The target is a bacterial polynucleotide kinase.

Target sequence: MEKTFAIDFDGVIHAYSRGWQASGDIYDKPIPGAREAMANLVSQGFQVAILTARLNPKFDDAPEQKKKIITWLAENEFAEGVHYHEVTNNKPSAIAYIDDRAVRFTNWDQTNEVLHDLVNKGGY

Starting antibody Fv, with heavy (HC) and light (LC) chains each numbered sequentially: VH: QVQLVESGGGVVQPGRSLRLSCAASGFTFSKNLMHWVRQAPGKGLEWVAVIYSQVGVASYIESVKGRFTISRDNSKNTLYLQMNSLRVEDTAVYYCALDEKRGMRGLNNWGQGTLVTVSS VL: DVVMTQSPLSLAVTLGQPASISCRSTQSLVFSNGIIVVNWFQQRPGQSPRRLIYKNSNRASGVPDRFSGSESGTDFTLKISRVEAEDVGLYYCMQVSQYPFTFGQGTKVEIK

Predicted complex (target, then binder):
Amino acid sequence: MEKTFAIDFDGVIHAYSRGWQASGDIYDKPIPGAREAMANLVSQGFQVAILTARLNPKFDDAPEQKKKIITWLAENEFAEGVHYHEVTNNKPSAIAYIDDRAVRFTNWDQTNEVLHDLVNKGGY
Amino acid sequence: QVQLVESGGGVVQPGRSLRLSCAASGFTFSKNLMHWVRQAPGKGLEWVAVIYSQVGVASYIESVKGRFTISRDNSKNTLYLQMNSLRVEDTAVYYCALDEKRGMRGLNNWGQGTLVTVSS
Amino acid sequence: DVVMTQSPLSLAVTLGQPASISCRSTQSLVFSNGIIVVNWFQQRPGQSPRRLIYKNSNRASGVPDRFSGSESGTDFTLKISRVEAEDVGLYYCMQVSQYPFTFGQGTKVEIK
């Protein structure tokens, strides 16, 4: 089994500066460095999975979102088999998960401090 | 064992159309990229097109854009190349090729090829 | 498009002697990912191509260890340490770093 990196789409590959749009459109530019980093992982023999909530089947437009993502990737010179292997909502067994909204876990005392700040300062 | 068998080649006049098929077996067809590569008689290899595994997204060389369409039918394990508005310079042996998505290892296996001759 | 240029285009080698084929990329730097990755193919007379080397230096399954690949910047080399009669044919490099994939012109290897 080849080792995998799981990389979020919005806020990691796609700049996503204006958040979710009602149309579900992918409206922004790639984040600088993403394409090169993904190609380097693939060239080293890792699997690269793009893991995104846009594909959650509870959303009526999930199949269209997959097409939009893959089309946007191609238009921005991210190629299947060169920079990534799949676009999915299924969390793979991965070495690491690259996600702009992740909390790096070390222990629950520190995590609770981060969560407190997010709840009180981030407007969640 | 991986097998790729091309068919549909022949002699046609310029401006006409042909559809090539590639029957695939011995691997999970739907999870892999598939390519067409051509070789004009006495000439080198030229990559023509790829079709993605998950969605029907494709990429082509410039000289065939708008005229050729790569497609696949995962239920039949078959790759296609629809060639419209054929030109004399499209004369070549056409190969289908498997690209297992692992670390830029592309074109792992090749078919035997099918000859397309475009002449008036 | 990335242009791949092979040299020599023809190579006559005595059996048991080494052979070396070079391939050089002219890298289009617009949106390039910086590193060109090259595969090598052999086409024996009358046969389909087969892959010899992938990712610059890795031998494909079933390829004899007399074949090796290396890279330095935009220069890529295929070496055959001791040429055998079955090595006659055409050899191609191909870059796989961006679509469209592009081949070198090919190198014809012959026994003299």

All structures and outcomes here are computed predictions, untested by experiment.

Problem: LC Phe31, in CDR-L1, makes no steady target contact. What does F31L do?

Solution: The mutant is far inferior by the score, and the starting design remains the baseline. No reliable pose emerges, and the contacts do not explain why.

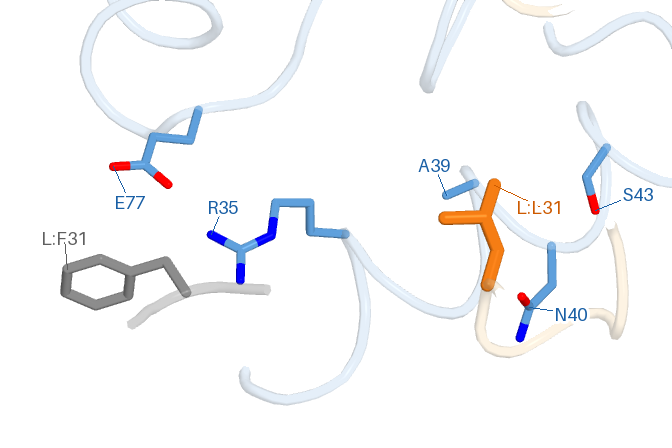
LC F31L near target Ala39, Asn40 and Ser43, with the old side chain gray, the new one orange and target residues blue. Only one of the repeated predictions is pictured each time, with dashes for its possible hydrogen bonds; some don't hold up in repeat predictions, and the text doesn't count them.

Problem: HC Gly103, in CDR-H3, grazes target Val42, Gly45 and His85. How does HC G103H fare together with LC F31L?

Solution: This mutant is superior by the score and becomes the baseline. HC His103 rests against target Gly45, while LC Leu31 brushes target Ala39, Asn40 and Ser43. Since F31L alone does badly, the histidine makes the difference, perhaps by filling space beside a target residue with no side chain.

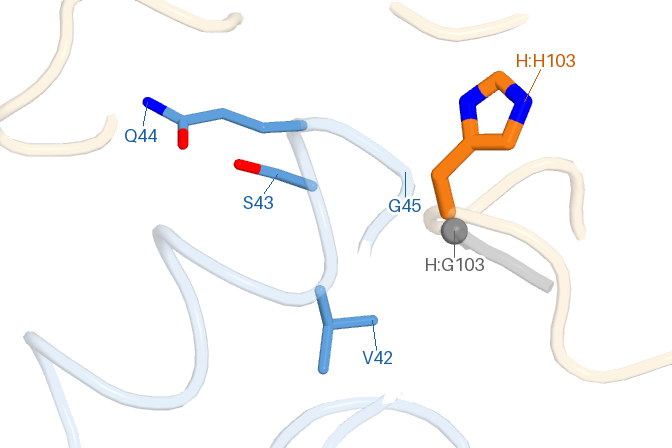
HC G103H beside target Val42, Ser43, Gln44 and Gly45.

Problem: HC Tyr52, in CDR-H2, lies against target Ile70, Ala79 and Glu80 and hydrogen-bonds to the Glu80 backbone. What comes of Y52W?

Solution: By the score it is far inferior. Tryptophan bonds to target Tyr84 but gives up Ile70 and the backbone bond, and LC Tyr99 also loses its bond to target Glu80. The larger ring probably fits this site poorly.

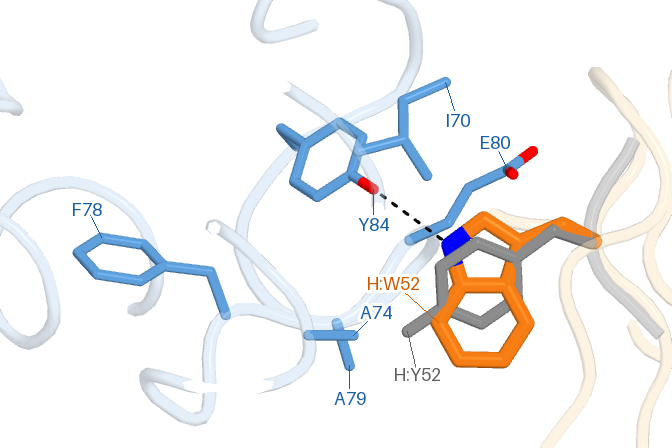
HC Y52W among target Ile70, Ala79, Glu80 and Tyr84.

Problem: HC Leu33, in CDR-H1, touches target Glu80. HC Gln54, in CDR-H2, contacts target Lys66, Ile70 and Glu86 and bonds to the Val87 backbone. What happens with L33P plus Q54E?

Solution: The pair is far inferior by the score. The model cannot place the antibody with confidence, so neither mutation can be singled out.

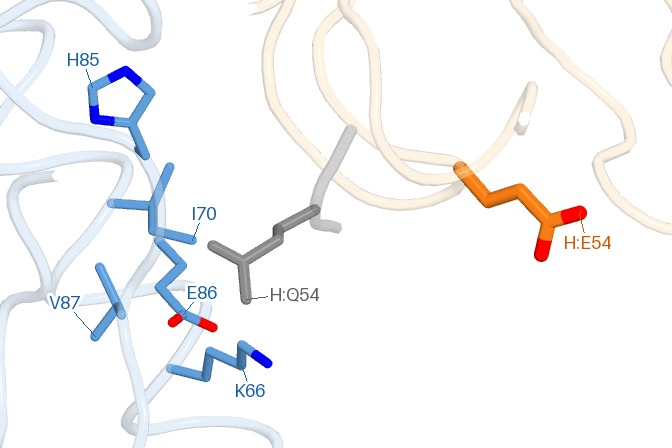
HC Q54E overlaid on the baseline pose near target Lys66, Ile70, Glu86 and Val87.

Problem: LC Ile35, in CDR-L1, sits against target Ser43 and Gln44, and HC Leu33 against target Glu80. How does LC I35F with HC L33I compare?

Solution: It ranks as far inferior by the score, with no dependable pose. Both mutations keep the side chain hydrophobic, which suggests that shape matters at one site or both.

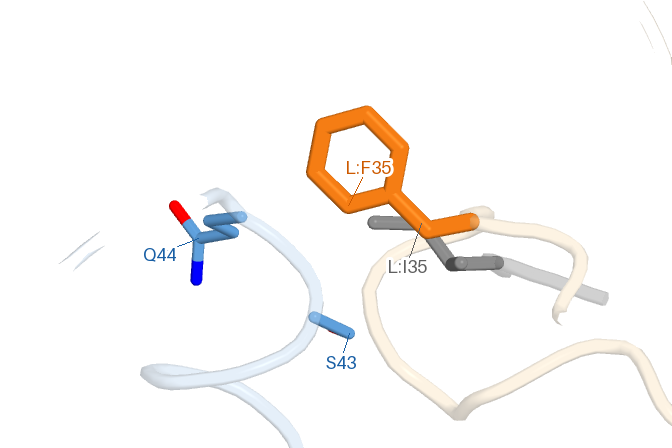
LC I35F beside target Ser43 and Gln44.

Problem: Next to the contact made by LC Ile35, LC Lys55 in CDR-L2 hydrogen-bonds to the backbone of target Ser43. What follows from I35M with K55N?

Solution: The mutant is inferior by the score. Methionine keeps target Ser43 but loses Gln44, and asparagine only skims Ser43, probably too short to make lysine's bond. Either loss could be responsible.

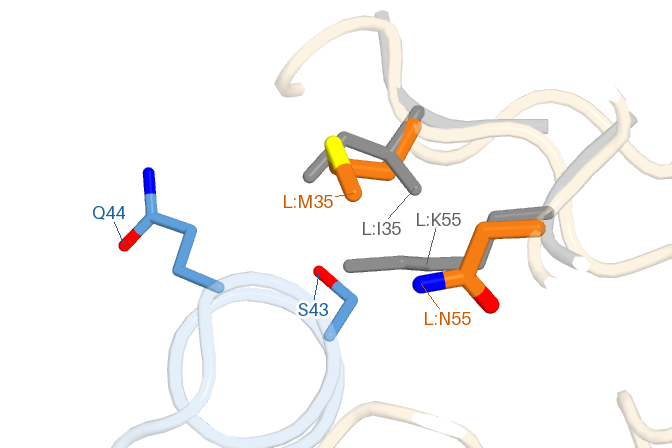
LC I35M and K55N near target Ser43 and Gln44.

Problem: HC Met104, in CDR-H3, nestles among target Ala39, Val42, Ser43 and Val82, while HC Gln54 bonds to the target Val87 backbone. What about M104N with Q54V?

Solution: The score marks this mutant as far inferior, and its pose is uncertain. Asparagine would suit a mostly nonpolar patch poorly, and valine has no side-chain hydrogen bond to offer, but their effects cannot be separated.

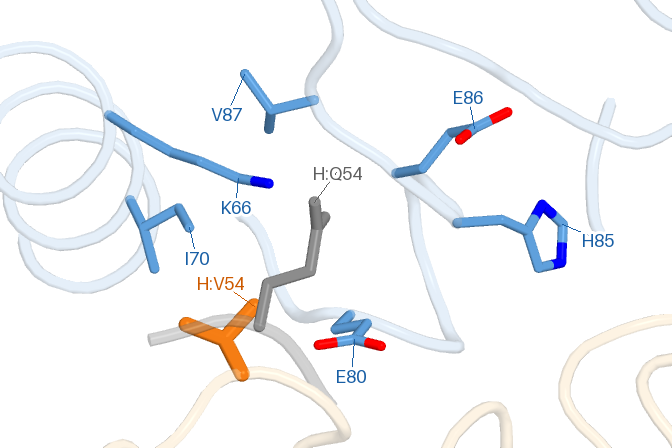
HC Q54V near target Lys66, Ile70, Glu86 and Val87.

Problem: HC Leu33 touches only target Glu80. What does L33M do alone?

Solution: It is far inferior by the score. Methionine still meets target Glu80, while HC Lys101 loses touch with target Gly81. So small a contact change leaves the size of the drop unexplained.

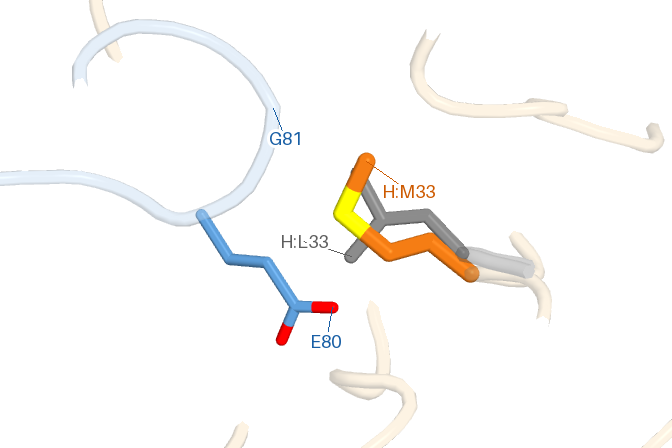
HC L33M beside target Glu80 and Gly81.

Problem: LC Leu31 only brushes target Ala39, Asn40 and Ser43. How does L31A fare?

Solution: The result is far inferior by the score. Alanine makes no steady contact, and the heavy chain loses contacts with target Lys66, Glu80 and Gly81. Leucine may help seat the whole antibody despite its light touch.

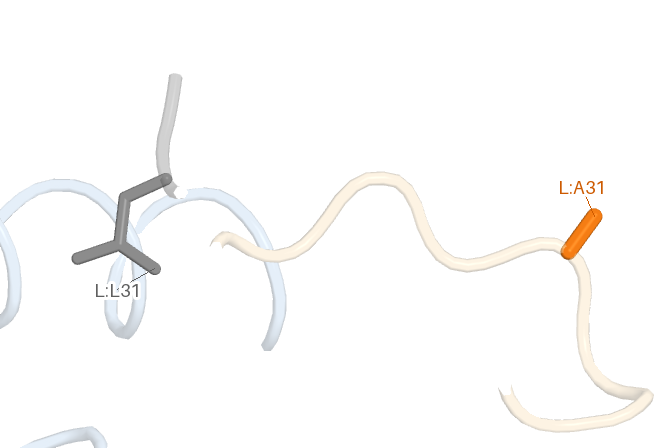
LC L31A with the baseline overlaid on the mutant's pose, and no target residue near enough to draw.

Problem: What if LC L31A, next to target Ala39, is combined with HC Q54E, where glutamine contacts target Lys66, Ile70, Glu86 and Val87?

Solution: This too is far inferior by the score, and no trustworthy pose is found. L31A is already harmful alone, so little can be inferred about the glutamate.

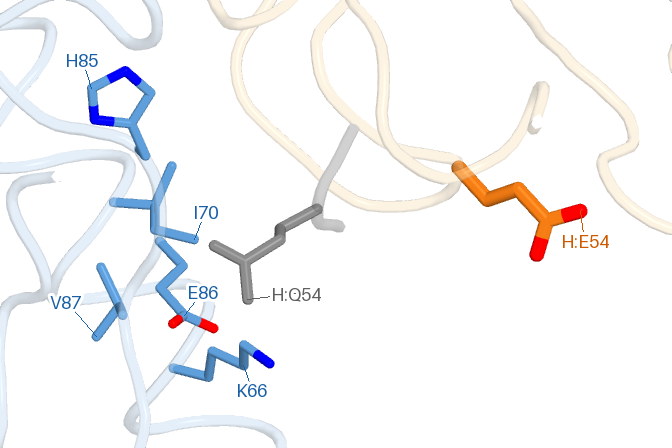
HC Q54E overlaid on the baseline pose beside target Lys66, Ile70, His85 and Glu86.

Problem: HC Asp99, in CDR-H3, has no steady target contact, and HC Leu33 touches target Glu80. What results from D99Q with L33P?

Solution: Superior by the score, this mutant is the new baseline. Proline keeps the contact with target Glu80, and glutamine bonds to the target Gly81 backbone. HC Arg102 and His103 gain bonds to the backbones of target Gly45 and Val42, respectively, though HC Lys101 loses some contacts. Trading a negative charge near target Glu80 for a longer hydrogen-bond donor plausibly helps, but neither mutation is tested alone.

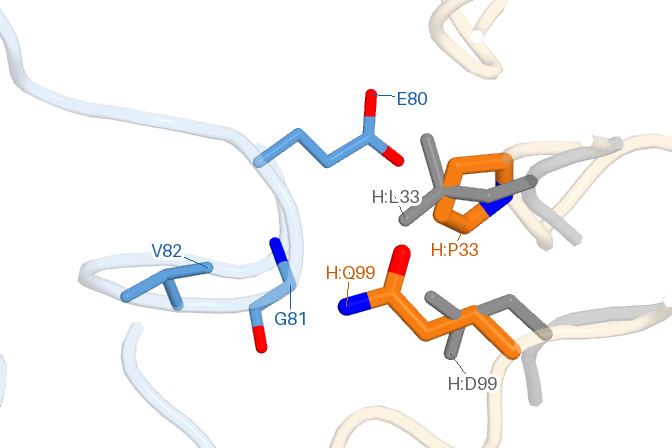
HC L33P and D99Q near target Glu80, Gly81 and Val82.

Problem: HC Gln54 still contacts target Lys66, Ile70 and Glu86 and bonds to the Val87 backbone. What does Q54E do by itself on this baseline?

Solution: It is superior by the score and is carried forward. Glutamate exchanges those contacts for a salt bridge with target Lys66, the likely source of the gain. Its earlier poor showings involve other mutations and lack HC Gln99, so context seems to matter.

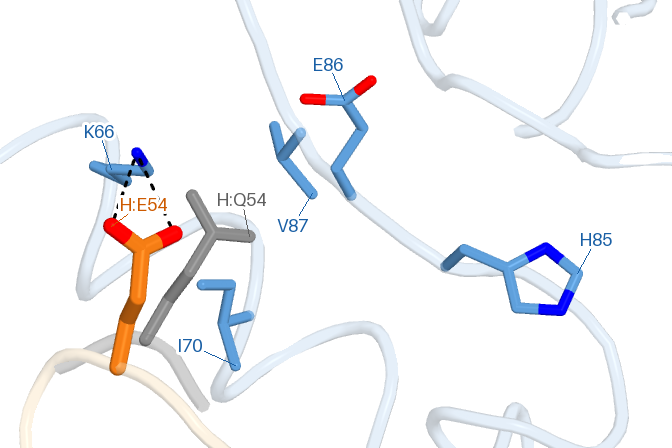
HC Q54E among target Lys66, Ile70, Glu86 and Val87.

Problem: HC Val57, in CDR-H2, leans on target Ile70. What is the effect of V57S?

Solution: By the score, the mutant is far inferior. Serine scarcely reaches target Ile70, and contacts with target Ala39, Ala74 and Glu80 are lost elsewhere. A small polar group probably cannot cover this hydrophobic spot on the helix.

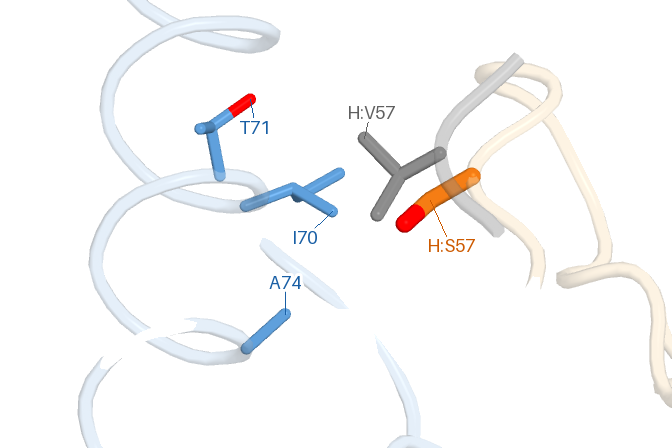
HC V57S near target Ile70, Thr71 and Ala74.

Problem: HC Tyr52 now touches target Ile70, Ala74 and Glu80 and bonds to the Phe78 backbone. HC Arg102 contacts and bonds to target Gly45. How do Y52D and R102G fare together?

Solution: They are far inferior by the score. Aspartate puts a negative charge near target Glu80, as HC Glu54 now does too, and glycine merely grazes target Gly81 and His85. Repulsion and lost contacts may both contribute.

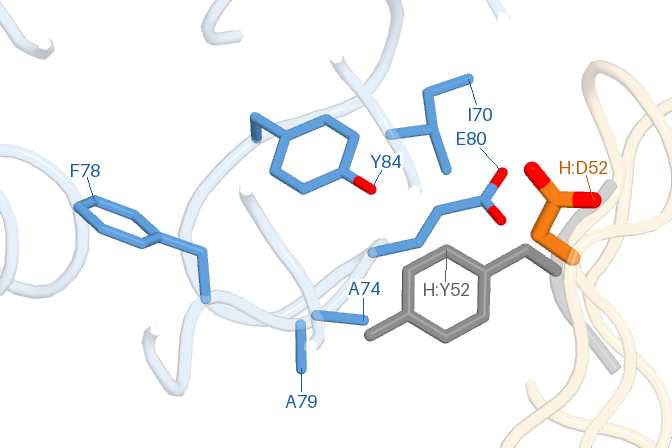
HC Y52D among target Ile70, Ala74, Phe78 and Glu80.

Problem: HC Tyr52 spans target Ile70 to Glu80, and LC Ile35 touches target Ser43 and Gln44. What happens with HC Y52N plus LC I35P?

Solution: The mutant proves far inferior by the score. The pose shifts, with asparagine touching target Ile70 and bonding to Glu80, and proline meeting target Ala39. LC Ser32 loses its bond to target Asn40. Either mutation could be what unsettles the fit.

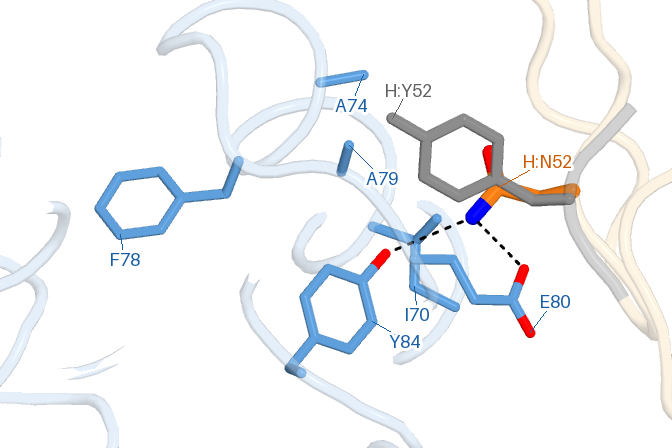
HC Y52N near target Ile70, Ala74, Phe78 and Glu80.

The best design carries HC L33P, Q54E, D99Q and G103H with LC F31L. It is far superior to the start by the score, and its interface is predicted with confidence.

Final sequence: VH: QVQLVESGGGVVQPGRSLRLSCAASGFTFSKNPMHWVRQAPGKGLEWVAVIYSEVGVASYIESVKGRFTISRDNSKNTLYLQMNSLRVEDTAVYYCALQEKRHMRGLNNWGQGTLVTVSS VL: DVVMTQSPLSLAVTLGQPASISCRSTQSLVLSNGIIVVNWFQQRPGQSPRRLIYKNSNRASGVPDRFSGSESGTDFTLKISRVEAEDVGLYYCMQVSQYPFTFGQGTKVEIK

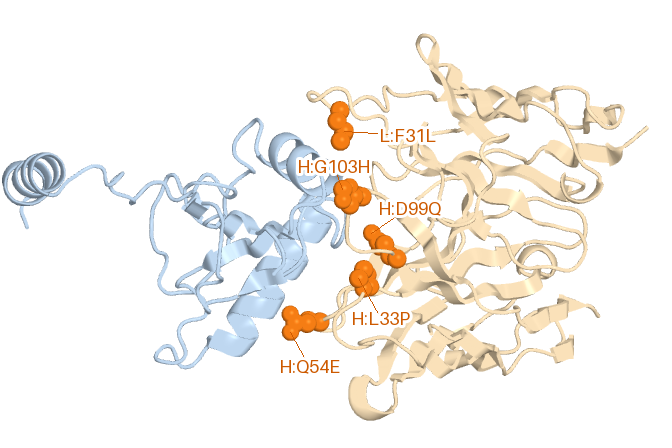
The final complex, with the target pale blue, the binder pale orange and the changed side chains as orange spheres.

The predictions favor a binder that surrounds the target's Glu80 loop with uncharged partners. HC Ser53 bonds to target Glu80, HC Gln99 and LC Tyr99 bond to its backbone in the final model, and HC Pro33 rests against it. On the helix nearby, target Ile70 favors cover from HC Tyr52 and the hydrophobic HC Val55 and Val57, while target Lys66 favors an acidic partner at HC 54.

Around target Ala39 to Gly45, the predictions favor nonpolar contact from HC Met104, LC Leu31 and LC Ile35. Hydrogen bonds from HC Arg102 and His103 and from LC Ser32, Asn33 and Lys55 complete that patch.

They argue against replacing HC Tyr52, putting methionine at HC 33, shrinking HC Val57 or LC Leu31, and probably against negative charge close to target Glu80. Several retained mutations also appear in poor mutants, so each is best judged alongside its partners.